# Designing a minibinder against Haliotis actin-depolymerizing factor 5-like

This site on Haliotis actin-depolymerizing factor 5-like poses a mixed chemical problem. A binder has to hydrogen-bond with the backbone of a β-strand, cover an aromatic surface, and deal with a rim rich in lysines.

Target sequence: MPITIKIEEECFQAHASQAAGNAQWTVYRITNDNRIVMESQKARCFSVEDTIGMAGDSINAKVKSLWHQLVHSLPDEDGRYVMFDYVKLQKDATWSRACSFVFWLPKEANPESKSIYTAGKDTFKAALNTS

Starting binder, 94 residues: LSLIDEEDVEAALEAGANVVIFEFDDDEDEDSEEDIKELLSSISFFVESIAEKYGKSRRKVYEKYNDDGEKEVLLFELESDEDSKISVFFALNP

The two are predicted to dock like this:
């Protein structure tokens, strides 16, 4: 049976704001009536500009700290989609902005949540990439 | 070019795993052995935060290859002495 998932306009607004550099991450969830909504945004607090004058190990420690905060904020009994901004060392030894889609689905999520987050993963990612 | 499809996720969930997929936004080719080593180093600390959330774990790394023999996915399985598993998939941008 096909699953219909509606992406609320707030998701595209949140993604655009993050892409513009206003957010460090955005967390999305799927409601009981199968709508993807923006749950929360963390204001941008570490970007490429902040790496100037920092040792690489200090930069990586900051990125790990942000990821650690994100992971520990995610629920143990439900899924989420996340867009996570960080800085990454490129081959030419420059630090650049990276933005990663994160799919989160813990084993303790109920079967309906597992089904809907799995089914919506590619559609939601594609929708954000073209908005 | 979805390297981790619905069937992969369903299989991990049926095995009783927590599933995390981290998709790199990387426009550069990951062609050399040194490039892959740097990618694995970057991935390690993302995996460590997940391992810390779920307690003690052993880490196994598996590689998934396409029909042409090219590496497409890194799978990290994190296990404890109890029946808890964590499957962390990293999609490589070919």
């Amino acid at each position: 049976m096909p699953i219909t998932i509606k992406i609320e306009e707030e998701c595209f607004q949140a993604h655009a704001s993050q892409a513009a550099g206003n957010a460090q991450w955005t967390v999305y969830r799927i409601t009981n009536d199968n709508r993807i909504v923006m749950e929360s945004q963390k204001a941008r607090c570490f970007s490429v500009e902040d790496t100037i004058g920092m040792a690489g190990d200090s930069i990586n420690a900051k990125v790990k700290s942000l990821w650690h905060q994100l992971v520990h904020s995610l629920p143990d009994e439900d899924g989420r989609y996340v867009m996570f901004d960080y800085v990454k060392l490129q081959k030419d030894a420059t630090w650049s902005r990276a933005c990663s889609f994160v799919f989160w689905l813990p084993k303790e999520a109920n079967p309906e949540s597992k089904s809907i987050y799995t089914a919506g993963k590619d559609t939601f990612k594609a929708a954000l990439n073209t908005s | 070019l979805s390297l981790i499809d619905e069937e992969d996720v369903e299989a991990a969930l049926e095995a009783g795993a927590n599933v995390v997929i981290f998709e790199f936004d990387d426009d550069e080719d990951e062609d050399s052995e040194e490039d892959i080593k740097e990618l694995l180093s970057s991935i390690s600390f993302f995996v460590e935060s997940i391992a810390e959330k779920y307690g003690k774990s052993r880490r196994k790394v598996y590689e998934k290859y396409n029909d042409d023999g090219e590496k497409e996915v890194l799978l990290f399985e994190l296990e404890s002495d109890e029946d808890s598993k964590i499957s962390v998939f990293f999609a490589l941008n070919p």

All structures and binding effects here come from computation, and none from measurement. Every mutation is in the binder, and each candidate is compared with the parent, meaning the best design so far.

## The paired strand and the first helix

The first candidate changes glutamate 23 to serine, aspartate 25 to glutamate, phenylalanine 45 to histidine and glutamate 52 to alanine. Predicted affinity falls sharply. In the parent, the binder's first strand pairs with the target's, its Glu23 forms a salt bridge with target Lys125, and Phe45 on its second helix covers target Val63 and Lys64. Losing either side chain could matter, but the variant gives no reliable complex to inspect.

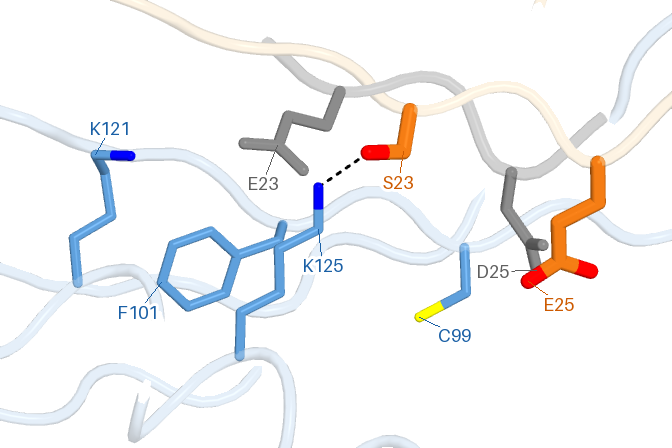
Glutamate 23 to serine and aspartate 25 to glutamate near target Phe101 and Lys125, with old side chains gray, new ones orange and target residues blue. Here and below, any dashes link polar atoms that lie close in one sampled model; the description keeps to bonds found in a majority of the models.

With alanine 17 to valine, asparagine 18 to glutamine, isoleucine 21 to valine and serine 84 to threonine introduced, computed affinity drops. The longer Gln18 loses a hydrogen bond to the backbone of target Lys107, and the shorter Val21 no longer reaches target Lys121. A new bond from binder Thr84 to Lys107 apparently does not compensate.

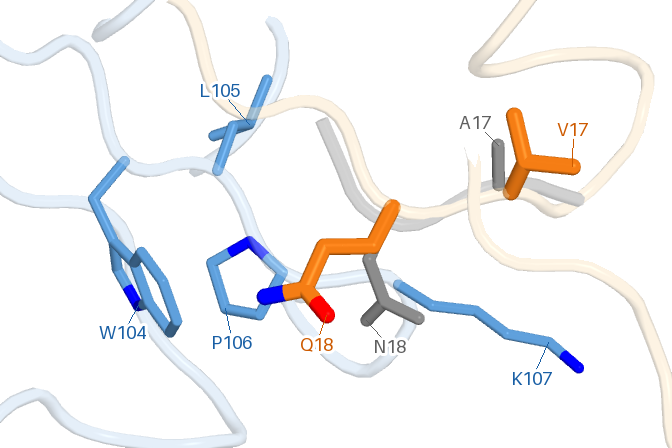
Asparagine 18 to glutamine and alanine 17 to valine beside target Pro106 and Lys107.

The glutamate 6 to asparagine variant is predicted to bind better and becomes the parent. This first-helix position still rests on target Thr118, and the neutral amide adds a hydrogen bond to target Lys121. That bond may contribute, although contacts in the binder's loops shift too.

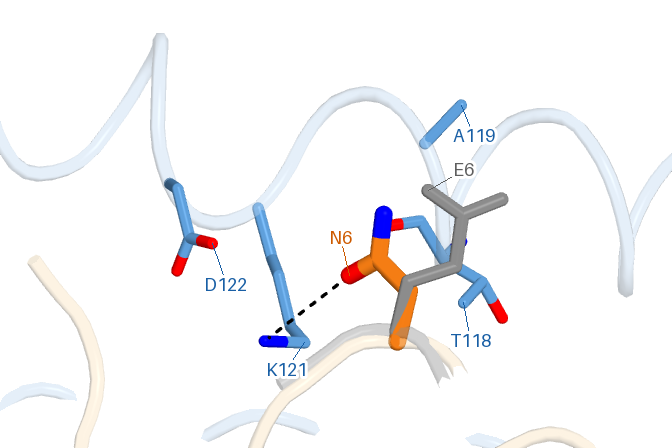
Glutamate 6 to asparagine near target Thr118 and Lys121.

A candidate with phenylalanine 22 to tryptophan, phenylalanine 24 to tyrosine and glutamate 48 to aspartate is judged a weaker binder in the model. Trp22 finds no new partners around target Trp67, while Tyr24 reaches target Lys88. Asp48, one carbon shorter than glutamate, loses the salt bridge to target Lys64, a plausible cost.

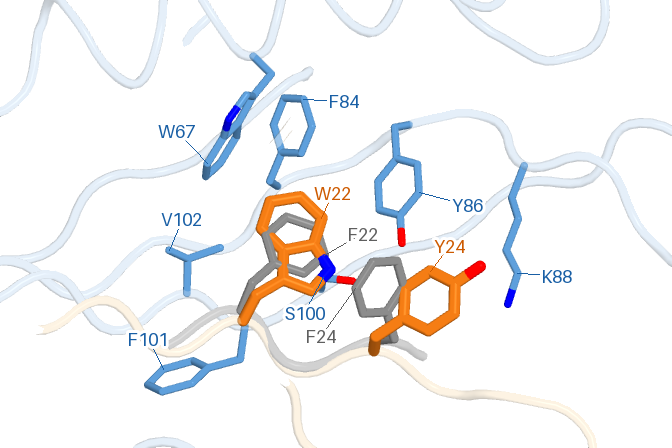
Phenylalanine 22 to tryptophan and phenylalanine 24 to tyrosine among target Trp67, Tyr86 and Lys88.

Introducing asparagine 18 to glutamine, glutamate 23 to asparagine, aspartate 35 to glutamate and glutamate 38 to phenylalanine lowers predicted binding. Gln18 again misses the target backbone. Asn23 trades the salt bridge with target Lys125 for a neutral hydrogen bond, and Glu35 loses the one with target Lys91. These polar losses seem to outweigh Phe38's new contact with target Leu89.

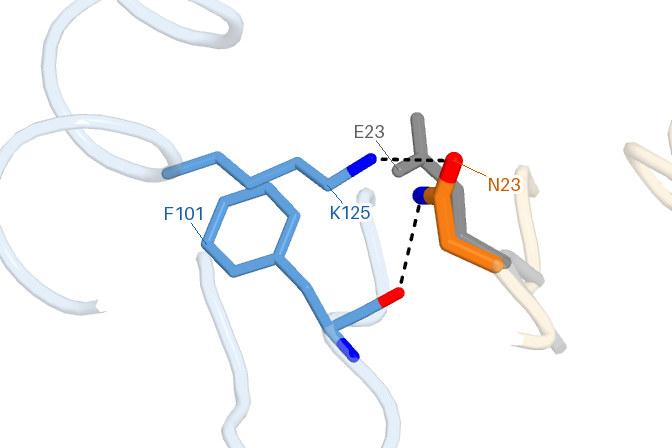
Glutamate 23 to asparagine beside target Phe101 and Lys125.

The binder with asparagine 18 to serine should bind about as avidly as the parent, which stays in place. Serine gives up some contact with target Lys107 but keeps the hydrogen bond to its backbone, suggesting that a small polar group is enough here.

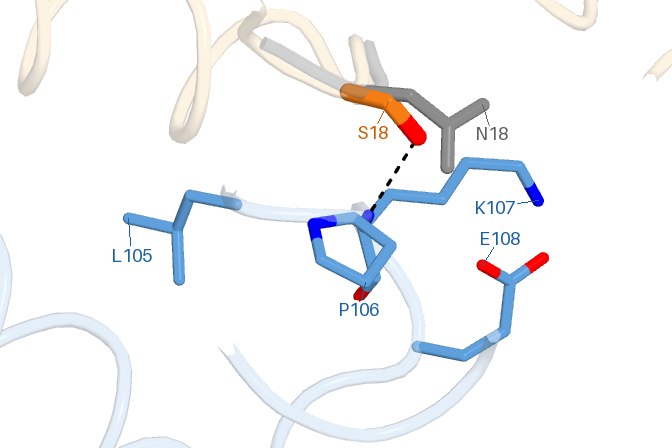
Asparagine 18 to serine beside target Pro106 and Lys107.

## The aromatic face and its borders

For glutamate 23 to aspartate, lysine 53 to arginine and tyrosine 54 to phenylalanine together, predicted affinity rises, and all three carry forward. Asp23 keeps the salt bridge to target Lys125. Arg53 lies where lysine did, but now bonds to the backbone of target Val71 and Leu74 and pairs with target Asp76; its guanidinium group can serve several acceptors at once. Phe54 adds target Pro106 to its contact with Trp104. No mutation can be credited alone.

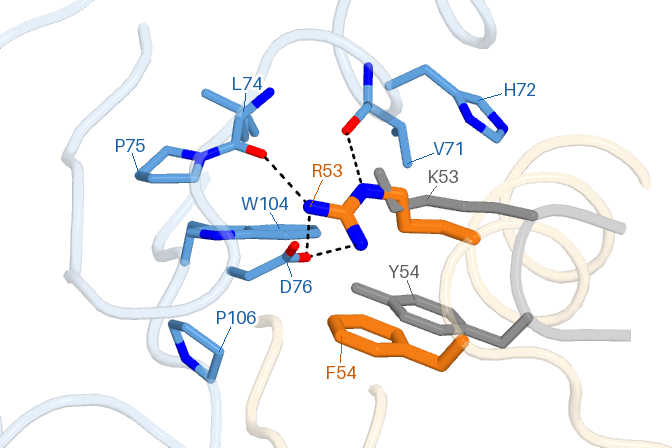
Lysine 53 to arginine and tyrosine 54 to phenylalanine near target Val71, Asp76 and Trp104.

With asparagine 18 to tyrosine, isoleucine 21 to valine, glutamate 52 to arginine and serine 84 to proline, modelled affinity falls steeply. Tyr18 and Pro84 each lose a hydrogen bond to target Lys107, and Val21 again falls short of target Lys121. Arg52 only grazes the target, so the other three offer the more visible explanation.

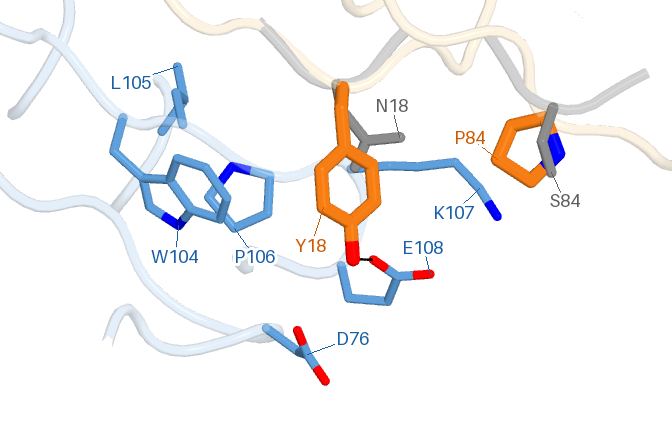
Asparagine 18 to tyrosine and serine 84 to proline around target Pro106 and Lys107.

The variant with asparagine 6 to glutamate, isoleucine 21 to proline, arginine 53 to lysine and serine 80 to aspartate is predicted to bind far worse. No dependable complex emerges. Besides the two reversions, proline is a strong suspect: Ile21 pairs its backbone with target Phe103, and proline has no amide hydrogen to donate.

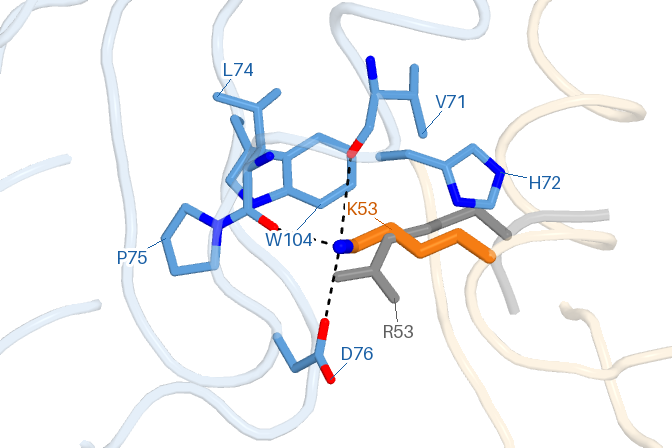
Arginine 53 to lysine near target Val71, Leu74 and Asp76.

Asparagine 18 to serine, valine 20 to isoleucine, phenylalanine 22 to isoleucine and serine 42 to glutamate are judged together to give much stronger computed binding, and this becomes the parent. Ser18 keeps its hydrogen bond, Ile20 stays against target Trp104, and Glu42 only skims target Lys88. Ile22 retains target Trp67 and Val102 but leaves Tyr86 and Ser100, while binder Phe45 gains contact with Trp67. β-branched residues suit strands, and the smaller side chain may let the core settle, but the contacts do not fully explain so large a gain.

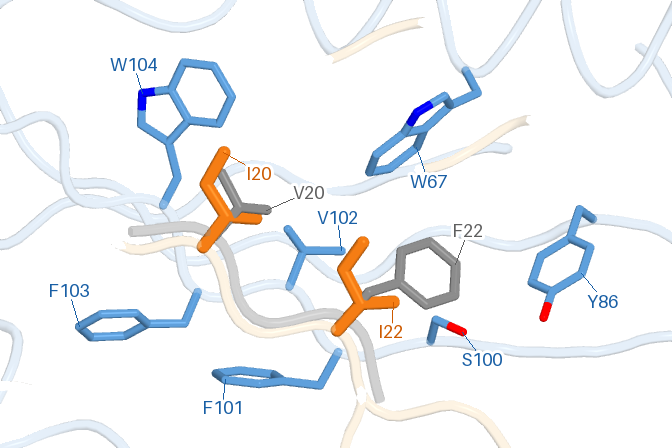
Phenylalanine 22 to isoleucine and valine 20 to isoleucine against target Trp67, Val102 and Trp104.

Introducing serine 49 to glutamate lowers predicted binding. Serine only brushes the target helix, whereas glutamate presses against its Trp67 and His68 and hydrogen-bonds to the latter. The added contacts do not account for the loss; perhaps a larger side chain crowds the two helices.

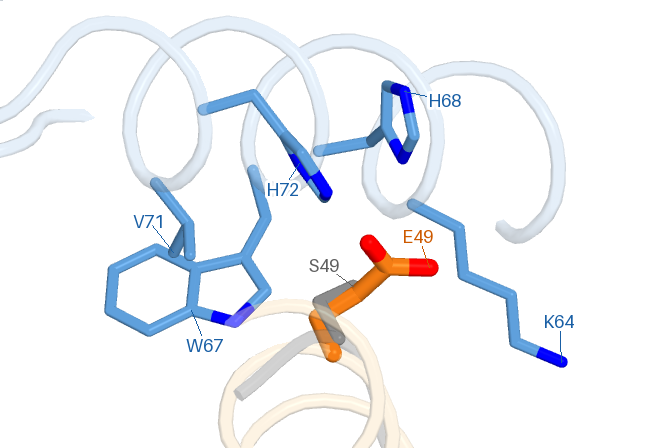
Serine 49 to glutamate facing target Trp67 and His68.

The binder with leucine 13 to tyrosine, isoleucine 22 to phenylalanine and phenylalanine 46 to tryptophan is expected to bind far less avidly. Tyr13 keeps leucine's partners, Phe22 regains its old ones, and Trp46 adds target Val63. However, binder Phe45 loses target Trp67, which hints at an overfilled core.

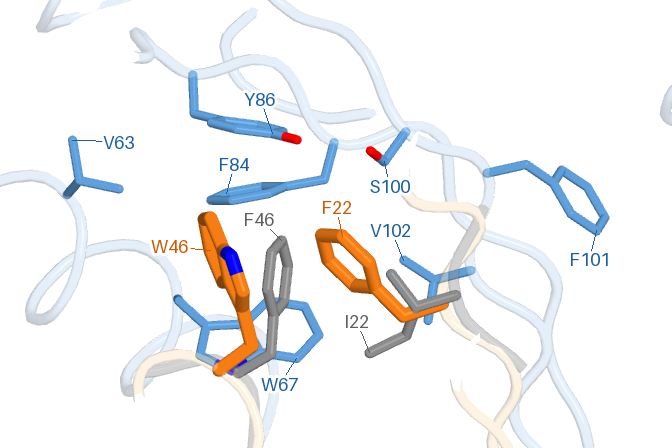
Phenylalanine 46 to tryptophan and isoleucine 22 to phenylalanine around target Trp67, Phe84 and Tyr86.

## The charged rim and the flanking helices

For asparagine 6 to leucine, glutamate 10 to tyrosine, phenylalanine 24 to tyrosine and aspartate 35 to arginine, predicted affinity stays level, and the parent is retained. Leu6 loses the bond to target Lys121, and salt bridges from binder positions 28 and 35 to target Lys91 disappear. Either Tyr10's new packing against target Thr118 compensates, or those polar links are individually modest.

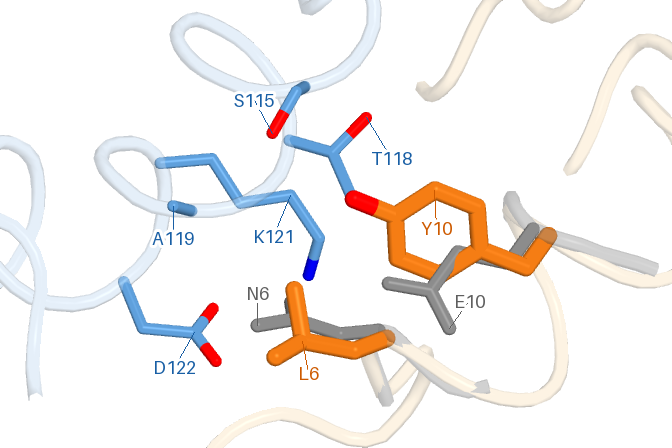
Asparagine 6 to leucine and glutamate 10 to tyrosine near target Thr118 and Lys121.

With glycine 16 to glutamine, aspartate 23 to tryptophan, glutamate 28 to aspartate and phenylalanine 45 to isoleucine, computed affinity drops sharply. Trp23 covers more surface but cannot pair with the charge of target Lys125, and Asp28 lets go of target Lys91. Ile45 keeps target Lys64 while losing Val63, Trp67 and Tyr86. Both charge pairing and hydrophobic cover probably suffer.

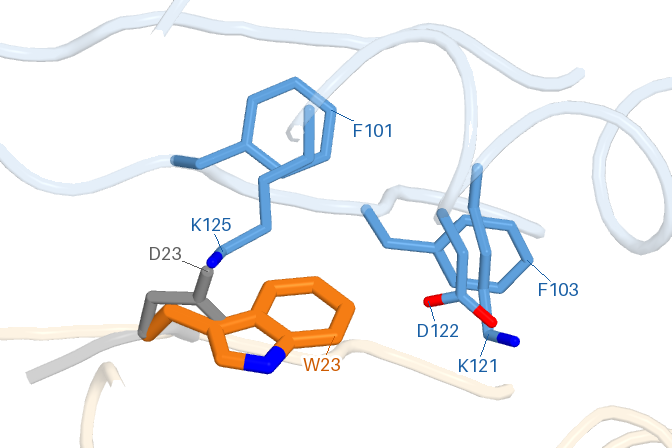
Aspartate 23 to tryptophan among target Phe101, Lys121 and Lys125.

The variant with asparagine 6 to threonine, isoleucine 20 to phenylalanine, serine 49 to histidine and arginine 53 to methionine is a much weaker binder by prediction. Met53 preserves arginine's packing but none of its polar bonds, and Thr6 loses its bond to target Lys121. Phe20 and His49 add contacts, though extra bulk at 49 may again be a liability.

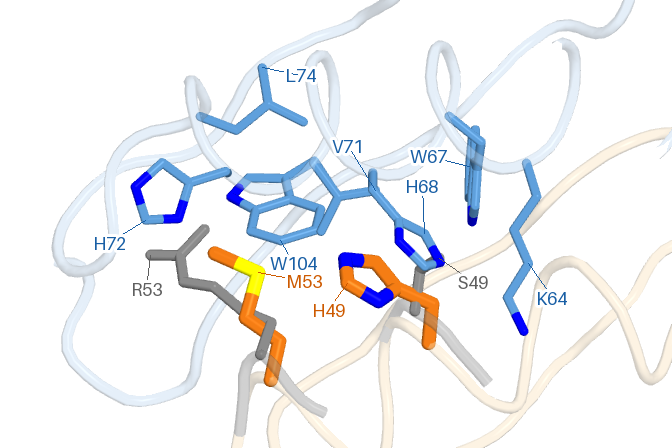
Arginine 53 to methionine and serine 49 to histidine along target His68, Val71 and His72.

The combination of leucine 1 to phenylalanine, glutamate 28 to aspartate and glutamate 48 to arginine is judged worse for predicted binding. Position 1 has no lasting target contact, and this time Asp28 holds target Lys91. Charge reversal is the likeliest cause, since Arg48 puts a positive group beside target Lys64, where there was a salt bridge.

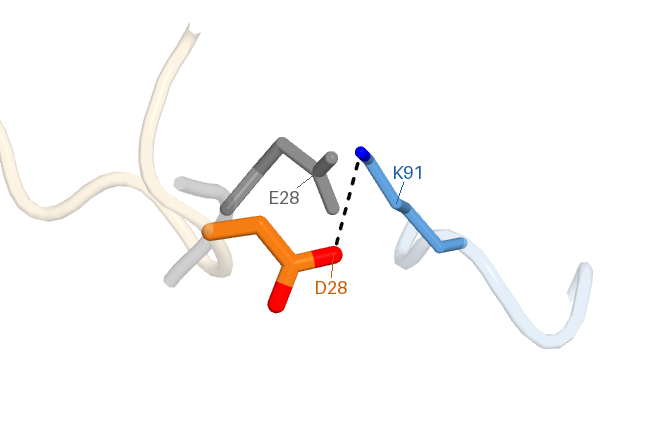
Glutamate 28 to aspartate beside target Lys91.

Introducing serine 18 to tryptophan, serine 49 to leucine and arginine 53 to valine greatly lowers modelled binding. All three hydrophobic side chains touch the target, but Trp18 forfeits the bond to the backbone of target Lys107, and Val53 abandons arginine's polar network along with target Trp104. Nonpolar contact appears to be a poor substitute at these positions.

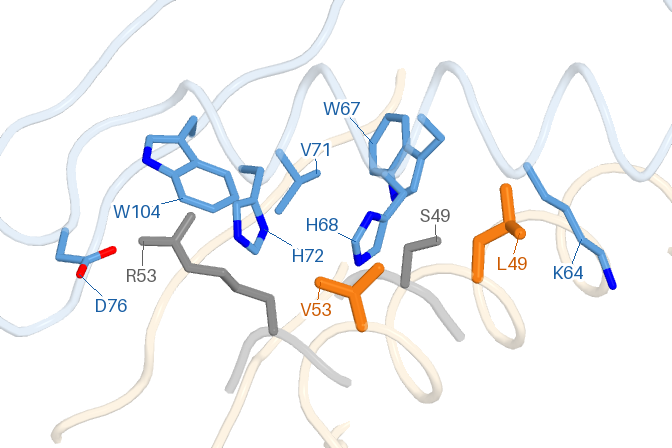
Arginine 53 to valine and serine 49 to leucine near target Trp67, Val71 and Asp76.

The binder with leucine 13 to valine is expected to bind less avidly than the parent. Leucine spans target Leu105 and Lys114, while valine reaches only Lys114. The lost hydrophobic contact probably matters, and valine is also a poorer helix former.

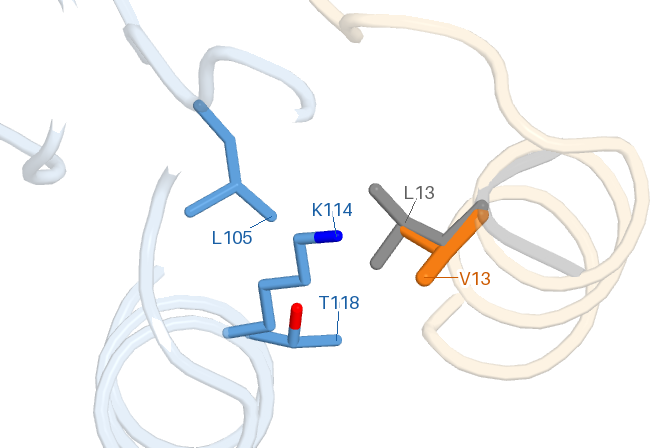
Leucine 13 to valine near target Leu105 and Lys114.

## What the target asks of a binder

The best design overall is predicted to bind far better than the start, with a confidently modelled interface. It carries Asn6, Ser18, Ile20, Ile22, Asp23, Glu42, Arg53 and Phe54.

Final sequence: LSLIDNEDVEAALEAGASVIIIDFDDDEDEDSEEDIKELLSEISFFVESIAERFGKSRRKVYEKYNDDGEKEVLLFELESDEDSKISVFFALNP

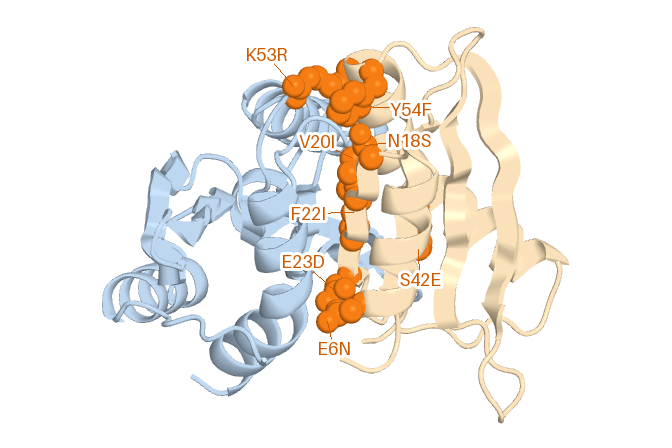
The final complex, with the target pale blue, the binder pale orange and side chains that differ from the start as orange spheres.

The predictions favor an unbroken strand whose binder residues 19, 21 and 23 pair with target Leu105, Phe103 and Phe101. They favor isoleucines at binder positions 20 to 22, phenylalanines at 45 and 46 around target Trp67, Phe54 against target Trp104, and Leu13 reaching target Leu105.

At the rim, they favor acids at binder positions 23 and 48, facing target Lys125 and Lys64, and arginine at 53 for target Asp76 and the nearby backbone. Serine or asparagine suits position 18, asparagine improves on glutamate at 6, and 49 does best left small. The acids around target Lys91 look more negotiable.

The predictions argue against proline in the paired strand, larger aromatics in the core, a positive charge beside target Lys64, and trading the polar bonds at 18, 23 or 53 for hydrophobic surface. Most of these preferences come from mutations made in groups, so they are less certain than the single-mutation results at positions 6, 13, 18 and 49.